# Mutating a nanobody against a transposase DDE domain protein

The target is a transposase DDE domain-containing protein from Actinomycetes.

Target sequence: MKNSIVFYPQIQATADGGGIITHGGTVLVTRTAEVSGLTAALRTALAPWRKPLATHDPAKILLDLTASLIVGGDCLADISVVRGRTDVFGPVASDPTISRLIATLTAEPEQAVNAIRSARATAREQVWSLAGDHAPDRARSAKNPLIVDIDATLVTAHSEKEQAKPTYKRGFGFHPLMAFIDHGPGGTGEAAAAVLRPGNAGANTAADHIELTKKVLDQIPGIGSRPGRSILIRTDSAGGTHDSSTS

Starting nanobody, numbered sequentially rather than by an antibody scheme: EVQLVESGGGVVQPGGSLRLSCAASGFTISDDSMYWYRQAAGIERELIASILRIGSIYYVDSVKGRFTISRDNSENTMYLQMNSLRAEDTGLYYCAKPDLSLPGKRPVLINVKLVWGQGTLVTVSS

Predicted complex (target, then binder):
Amino acid sequence: MKNSIVFYPQIQATADGGGIITHGGTVLVTRTAEVSGLTAALRTALAPWRKPLATHDPAKILLDLTASLIVGGDCLADISVVRGRTDVFGPVASDPTISRLIATLTAEPEQAVNAIRSARATAREQVWSLAGDHAPDRARSAKNPLIVDIDATLVTAHSEKEQAKPTYKRGFGFHPLMAFIDHGPGGTGEAAAAVLRPGNAGANTAADHIELTKKVLDQIPGIGSRPGRSILIRTDSAGGTHDSSTS
Amino acid sequence: EVQLVESGGGVVQPGGSLRLSCAASGFTISDDSMYWYRQAAGIERELIASILRIGSIYYVDSVKGRFTISRDNSENTMYLQMNSLRAEDTGLYYCAKPDLSLPGKRPVLINVKLVWGQGTLVTVSS
């Protein structure tokens, strides 16, 4: 069953009007996942959670969910956009199958998250290698290190399934620390890692920042010995300012 | 106190093999990403291999397929198996880990520095 590992149909993009694919950007999403090595890395990393007789690969399921968010979905129910386009995405798992995978992964949450992070790190290394001089860690000097921005963001959680105390759970949600790799002027931040905290968490920020930094370093192959390859962490201490123009 | 001690360097003929060791003390080797760097004469240190905290392994192109990084958590030691050595591999080899000592409780800017070993010399010559 060697061909069962091919996740997405091969598609030729043309400008002649024949076989026009609505949402042409969706082909870019699936193509980018293949070319970056993310598809292969996820398949390998999530293999321990593939059930022997499963029709759908866990990596394919997660990639389809990712695609649905990119094409404008906000939640798992929006997978229907992806499911309606088998010409682009191939077979897509049912909602119950997706829900069962999520339950399976959350039974081993640290292992699952580490597997996903490892796959992302493998893909990032390949993408940064392909980007060459345009990679965020290339051509940097002592005054232009690789910059990682840390920001605290309040995430409001709504769930009828939670055994939440109404007052504190309803008002605050989660307060994650987020780390983004800065791509310089004119670029966007590349999300790298998060540490989840309760929305009313006390200020043990030094330990949280250390752990978040370690999670970022889990995804970067090295730290340069010379100034142009240093990593600098900028934190949100003065009112949430992010300055990607500094260098 | 955190220390990294490299060993296993020596003189070897082209095509030969060496295994370098990096013995760690003062921390648990699996709690941090670990790196091998090398420094040829007159050149800055360069990364050659990494084994990250989560187990991911990276190599620069010039050593892929010839070098293998590993660690033994029970011995608190990282290794670099170097095969098919070339004259260009001659240099000082260092192991390193991140130094995450943060100034203050709410740091605004953190330069992520490395803790280095003393280095072990590898010479590849006829």

All structures and binding changes here come from a model's predictions for each variant, and none is measured.

## Round 1: Tyr35Gln and Val108Asn

Together, Tyr35Gln and Val108Asn are predicted to destabilize the complex severely. In CDR1, Tyr35 rests against target Gly222 and Ile223, while in CDR3, Val108 shares a backbone hydrogen bond with target Thr235. The mutant docks differently, with Gln35 bonding to target Asp78 and Asn108 finding no stable partner. Replacing an aromatic ring and a strand-favoring valine with amides may undermine both sites. Neither mutation is kept.

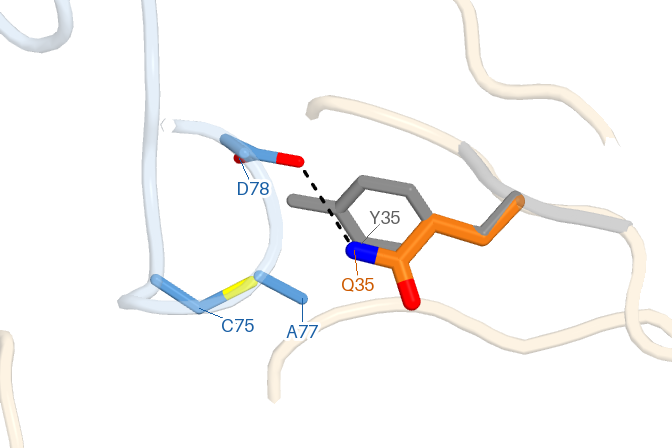
Tyr35Gln near target Cys75, Ala77 and Asp78, with the old binder overlaid on the new pose (old side chain gray, new orange, target blue). Dashes in these pictures mark polar contacts in a single prediction; the text follows the consensus of the predictions, so the two can differ.

## Round 2: Arg53Lys and Leu102Ile

With Arg53Lys and Leu102Ile, predicted affinity decreases. Arg53 in CDR2 forms salt bridges with target Glu211 and Asp218, whereas lysine merely lies against Asp218. Arginine's broad charged group probably spans these helical acids better. Ile102 preserves the contact with target Ile210, but binder Leu100 loses its own, so either mutation could contribute. The starting design stays.

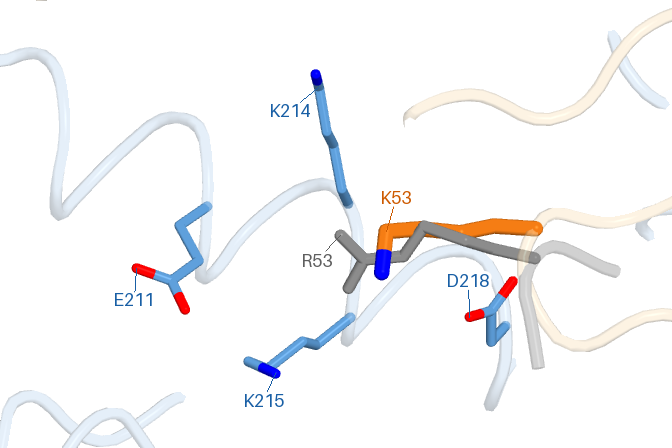
Arg53Lys beside target Glu211, Lys214, Lys215 and Asp218.

## Round 3: Leu102Gly and Val112Thr

The CDR3 pair Leu102Gly and Val112Thr scores far below the starting design and is dropped. Beforehand, Leu102 touches target Ile210, and Val112 sits against target Ile231 and Ile233, pairing backbones with the former. The model cannot place the mutant reliably, so its contacts are unknown. Lost hydrophobic surface and a floppier loop are plausible causes.

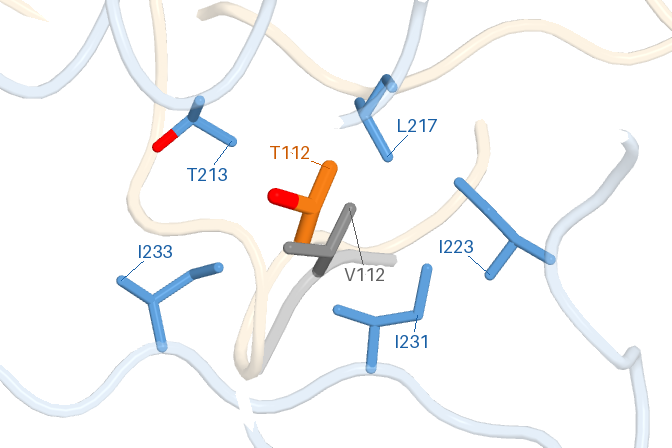
Val112Thr overlaid on the earlier pose, near target Leu217, Ile231 and Ile233.

## Round 4: Ile54Asn and Val108Leu

A nanobody carrying Ile54Asn and Val108Leu is predicted to bind more weakly. Ile54 in CDR2 nestles among target Asn114, Arg117, Ser118 and Asp218, but the polar asparagine holds no lasting contact. Leu108 only grazes the target and loses the backbone bond to its Thr235, perhaps because leucine favors an extended strand less than valine does. Both mutations are discarded.

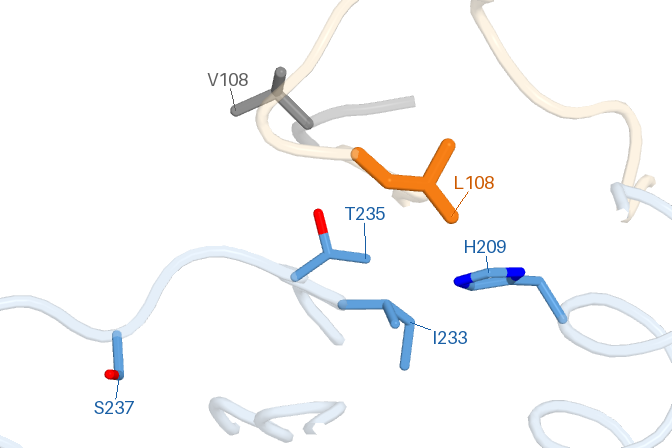
Val108Leu near target His209, Ile233 and Thr235.

## Round 5: Leu52Lys and Pro103Val

Leu52Lys with Pro103Val is predicted to stabilize the complex. Leu52 in CDR2 only skims the end of a target helix, whereas Lys52 lies against target Asp218 and hydrogen-bonds to the backbones of Asp218 and Ile220. An amine suits the carbonyls exposed where a helix ends.

In CDR3, Pro103 has no consistent partner, but Val103 meets target His209 and Ile210. Binder Trp116 also gains contact with target Pro227, while Ile110 loses its packing against target Ile233. Either mutation could explain the gain, and both enter the best design so far.

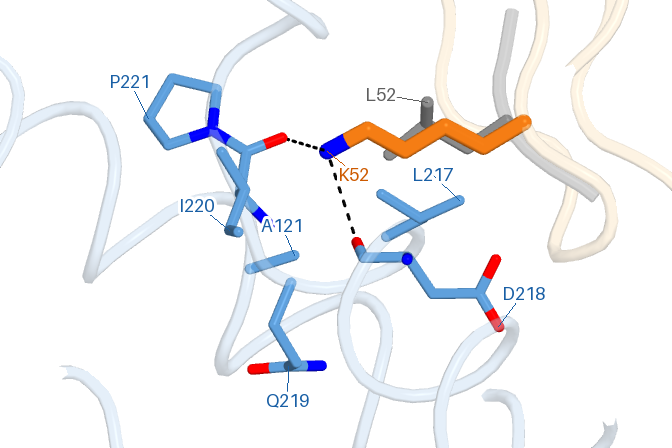
Leu52Lys beside target Leu217, Asp218, Ile220 and Pro221.

## Round 6: Ser33Leu and Val112Pro

Adding Ser33Leu and Val112Pro increases predicted affinity. Ser33 in CDR1 hardly reaches target Asp218, while Leu33 makes a hydrophobic contact with target Ile223. Proline, which has no backbone NH, gives up Val112's bond to target Ile231 and its packing there, and just brushes target Ser230.

The pose shifts. Binder Tyr35 now hydrogen-bonds to the backbone of target Ile223, and Leu47 meets target Ser225. CDR3 pairs with the target strand in a different register, Val108 with target Ile233 and Ile110 with target Ile231. The benefit may come from this rearrangement as a whole. Both mutations are carried forward.

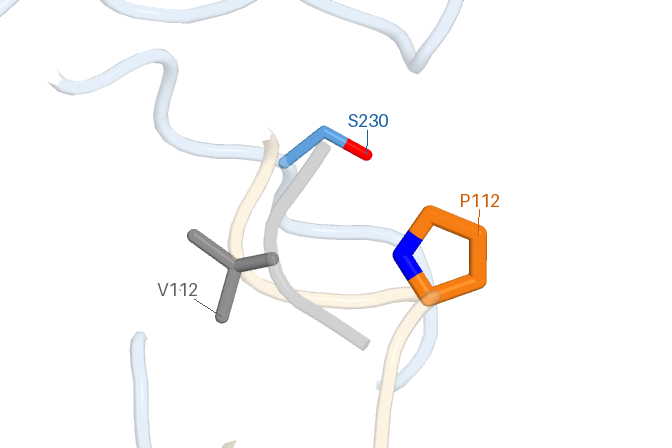
Val112Pro near target Ser230, with the old binder overlaid on the new pose.

## Round 7: Lys105Ser and Val108Thr

Lys105Ser and Val108Thr leave predicted affinity essentially unchanged. Neither residue at position 105 engages the target steadily, and Thr108 retains the backbone bond to target Ile233. Threonine branches at the beta carbon like valine, which may explain why it is tolerated, although asparagine and leucine were tried in another background. The pair is not adopted.

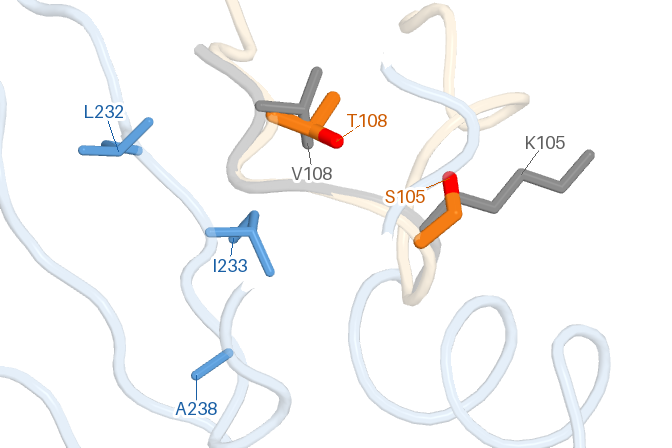
Val108Thr and Lys105Ser with target Leu232, Ile233 and Ala238.

## Round 8: Lys52Ala and Ile54Leu

The variant with Lys52Ala and Ile54Leu scores about level with the best design so far. Ala52 loses the hydrogen bond to the backbone of target Asp218. Leu54 stays on Asp218 and trades target Ser118 for Asn114 and Arg117, while binder Arg53 loses its bridge to target Glu211. Either these polar contacts are dispensable here or leucine compensates. Lys52 and Ile54 remain.

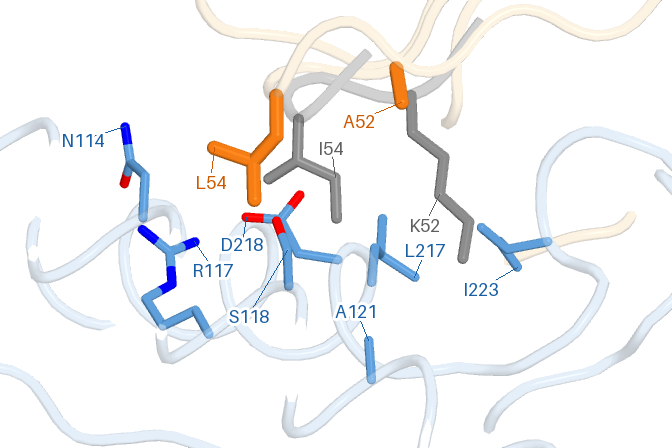
Ile54Leu and Lys52Ala among target Asn114, Arg117, Ser118 and Asp218.

## Round 9: Leu33Ile and Gly104Tyr

Leu33Ile plus Gly104Tyr makes no clear difference in silico. Ile33 covers target Ile223 as leucine does. Tyr104 lies against target Ala206 and His209, where glycine makes only a glancing contact with the histidine. However, binder Lys52, Arg53 and Ile54 each lose a contact with target Asp218, possibly cancelling the added packing. Neither mutation is retained.

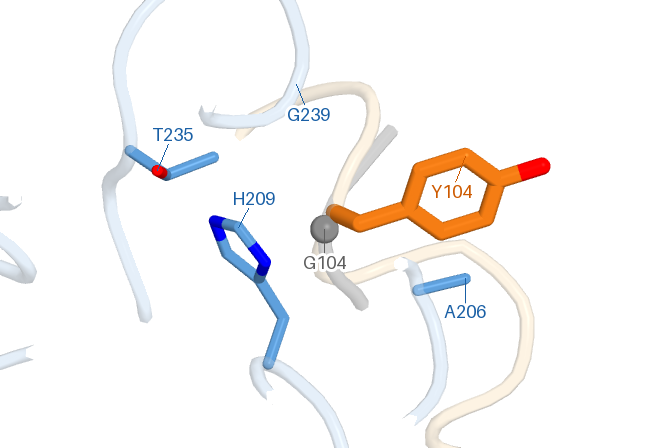
Gly104Tyr near target Ala206 and His209.

## Round 10: Arg106Gly and Ile110Leu

With Arg106Gly and Ile110Leu, the nanobody is predicted to bind about as tightly as before. Position 106 only grazes target Ile233 either way, suggesting that its side chain adds little. Leu110 leaves target Leu217 but keeps the backbone bond to Ile231 and the packing against Ile233, which appears sufficient. The best design so far stands.

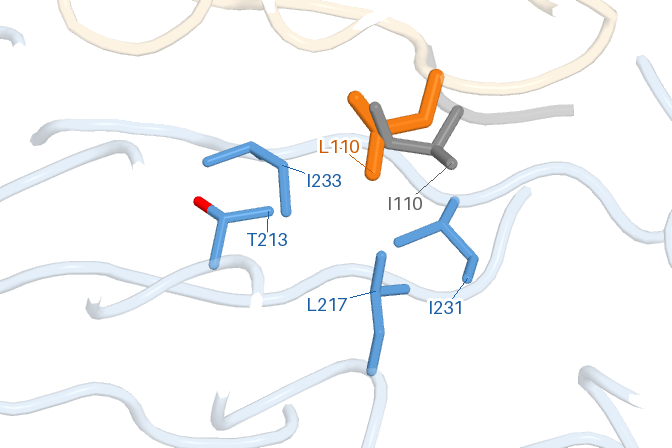
Ile110Leu among target Thr213, Leu217, Ile231 and Ile233.

## Round 11: Asn111Ile and Pro112Arg

Asn111Ile and Pro112Arg are predicted neither to stabilize nor to destabilize the complex appreciably. Asn111 hydrogen-bonds with target Arg229 and Ser230, whereas Ile111 pairs backbones with target Ile231 and leans on Ile233. Arg112 replaces proline's faint contact with bonds to target Ser230 and the Ala142 backbone. Meanwhile, binder Pro107 gains a backbone bond and Val108 loses one, so CDR3 seems to swap between comparable strand pairings. The mutations are set aside.

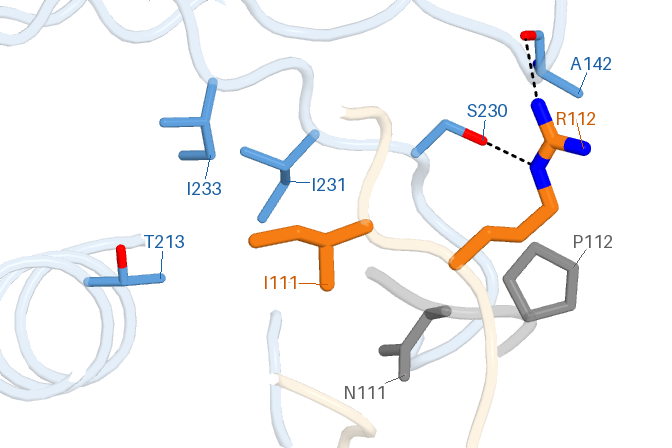
Asn111Ile and Pro112Arg near target Ala142, Ser230, Ile231 and Ile233, with the old binder overlaid on the new pose.

## Round 12: Asp31Gly and Pro107His

After Asp31Gly and Pro107His, predicted affinity holds steady. Gly31 in CDR1 loses the bond that Asp31's backbone makes to target Lys214. Where Pro107 sits loosely, His107 presses against target Arg234 and Ala238 and bonds to the Thr235 backbone, though binder Ile110 comes away from target Ile233. Gains and losses may balance, and neither mutation is kept.

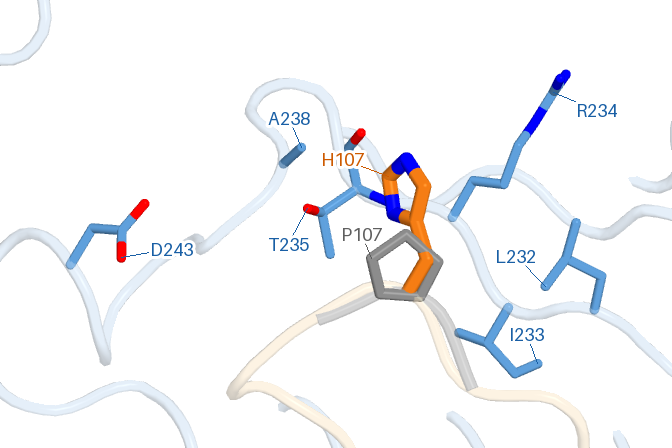
Pro107His beside target Arg234, Thr235 and Ala238.

## Round 13: Ser56Leu and Pro107Glu

The combination of Ser56Leu and Pro107Glu outperforms the best design so far in silico. Ser56 in CDR2 has lacked a partner since round 6, and the larger leucine reaches target Ser118. Glu107, like proline, only skims target Leu232, Ile233 and Arg234 and forms no salt bridge, so its own contacts do not explain the result.

Nearby, the backbones of binder Lys105 and Arg106 gain hydrogen bonds to target Thr235. These and the leucine's packing may outweigh contacts lost with target Ile210 and Arg229. Both mutations are kept.

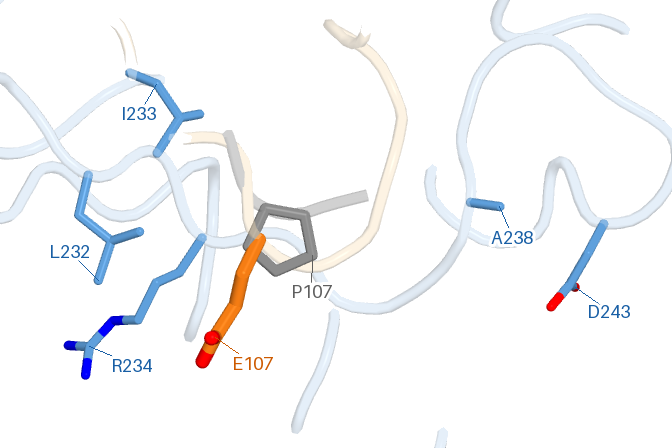
Pro107Glu near target Leu232, Ile233 and Arg234.

## Round 14: Leu33Ile and Ile54Val

Leu33Ile with Ile54Val scores on a par with the best design so far. Ile33 sits more loosely on target Ile223, and the shorter Val54 keeps target Ser118 and Asp218 but loses Arg117. The binder's backbone gains a bond from Arg53 to target Asp218 and loses one from Lys105 to target Thr235. Both mutated sites seem to tolerate similar aliphatic residues, but the pair is not carried forward.

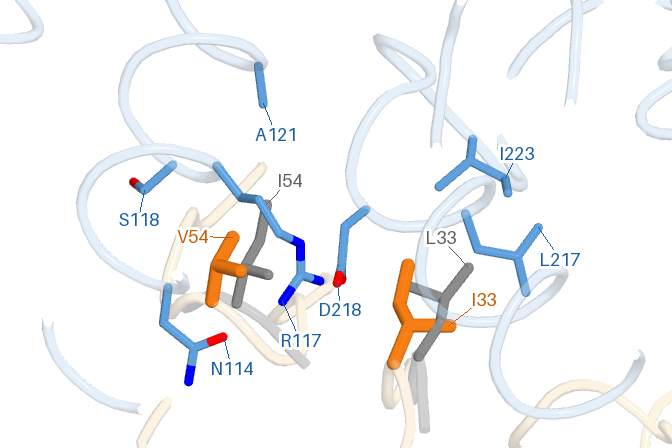
Ile54Val and Leu33Ile with target Arg117, Ser118, Asp218 and Ile223.

## The final design

The best design overall comes from round 13 and is predicted to bind far more tightly than the start. It carries Ser33Leu, Leu52Lys, Ser56Leu, Pro103Val, Pro107Glu and Val112Pro.

Final sequence: EVQLVESGGGVVQPGGSLRLSCAASGFTISDDLMYWYRQAAGIERELIASIKRIGLIYYVDSVKGRFTISRDNSENTMYLQMNSLRAEDTGLYYCAKPDLSLVGKREVLINPKLVWGQGTLVTVSS

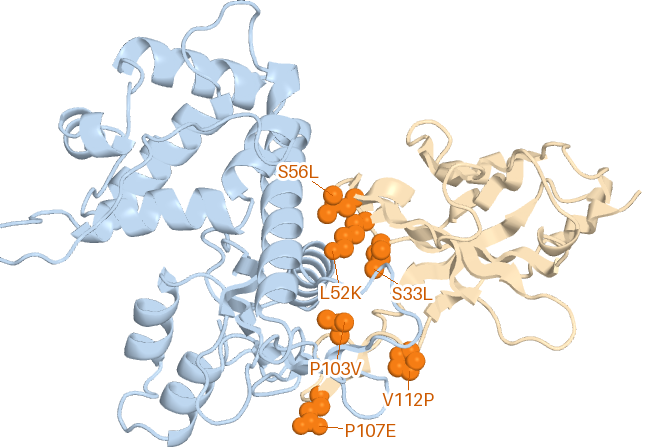
The final complex, with the target pale blue, the binder pale orange and side chains that differ from the start as orange spheres.

## What this target wants from a binder

The predictions favor a CDR3 that pairs its backbone with the target from Ser230 to Thr235. Beta-branched valine or threonine suits binder position 108, and isoleucine or leucine suits 110.

Along the target helix from His209 to Gln219, the favored design combines nonpolar packing by binder Pro98, Leu100 and Val103 with complementary charges: Asp32 for target Lys214, and Arg53 for target Glu211 and Asp218. Binder Lys52 bonds to the helix end but appears replaceable. Aliphatic residues at binder positions 54 and 56 cover target Ser118, while an aliphatic residue at 33 and tyrosine at 35 meet the target loop around Ile223.

Because the mutations come in pairs, individual effects remain inferences. With that caution, the predictions favor avoiding amides at binder positions 35, 54 and 108, leucine at 108, lysine at 53, and glycine at 102 combined with threonine at 112.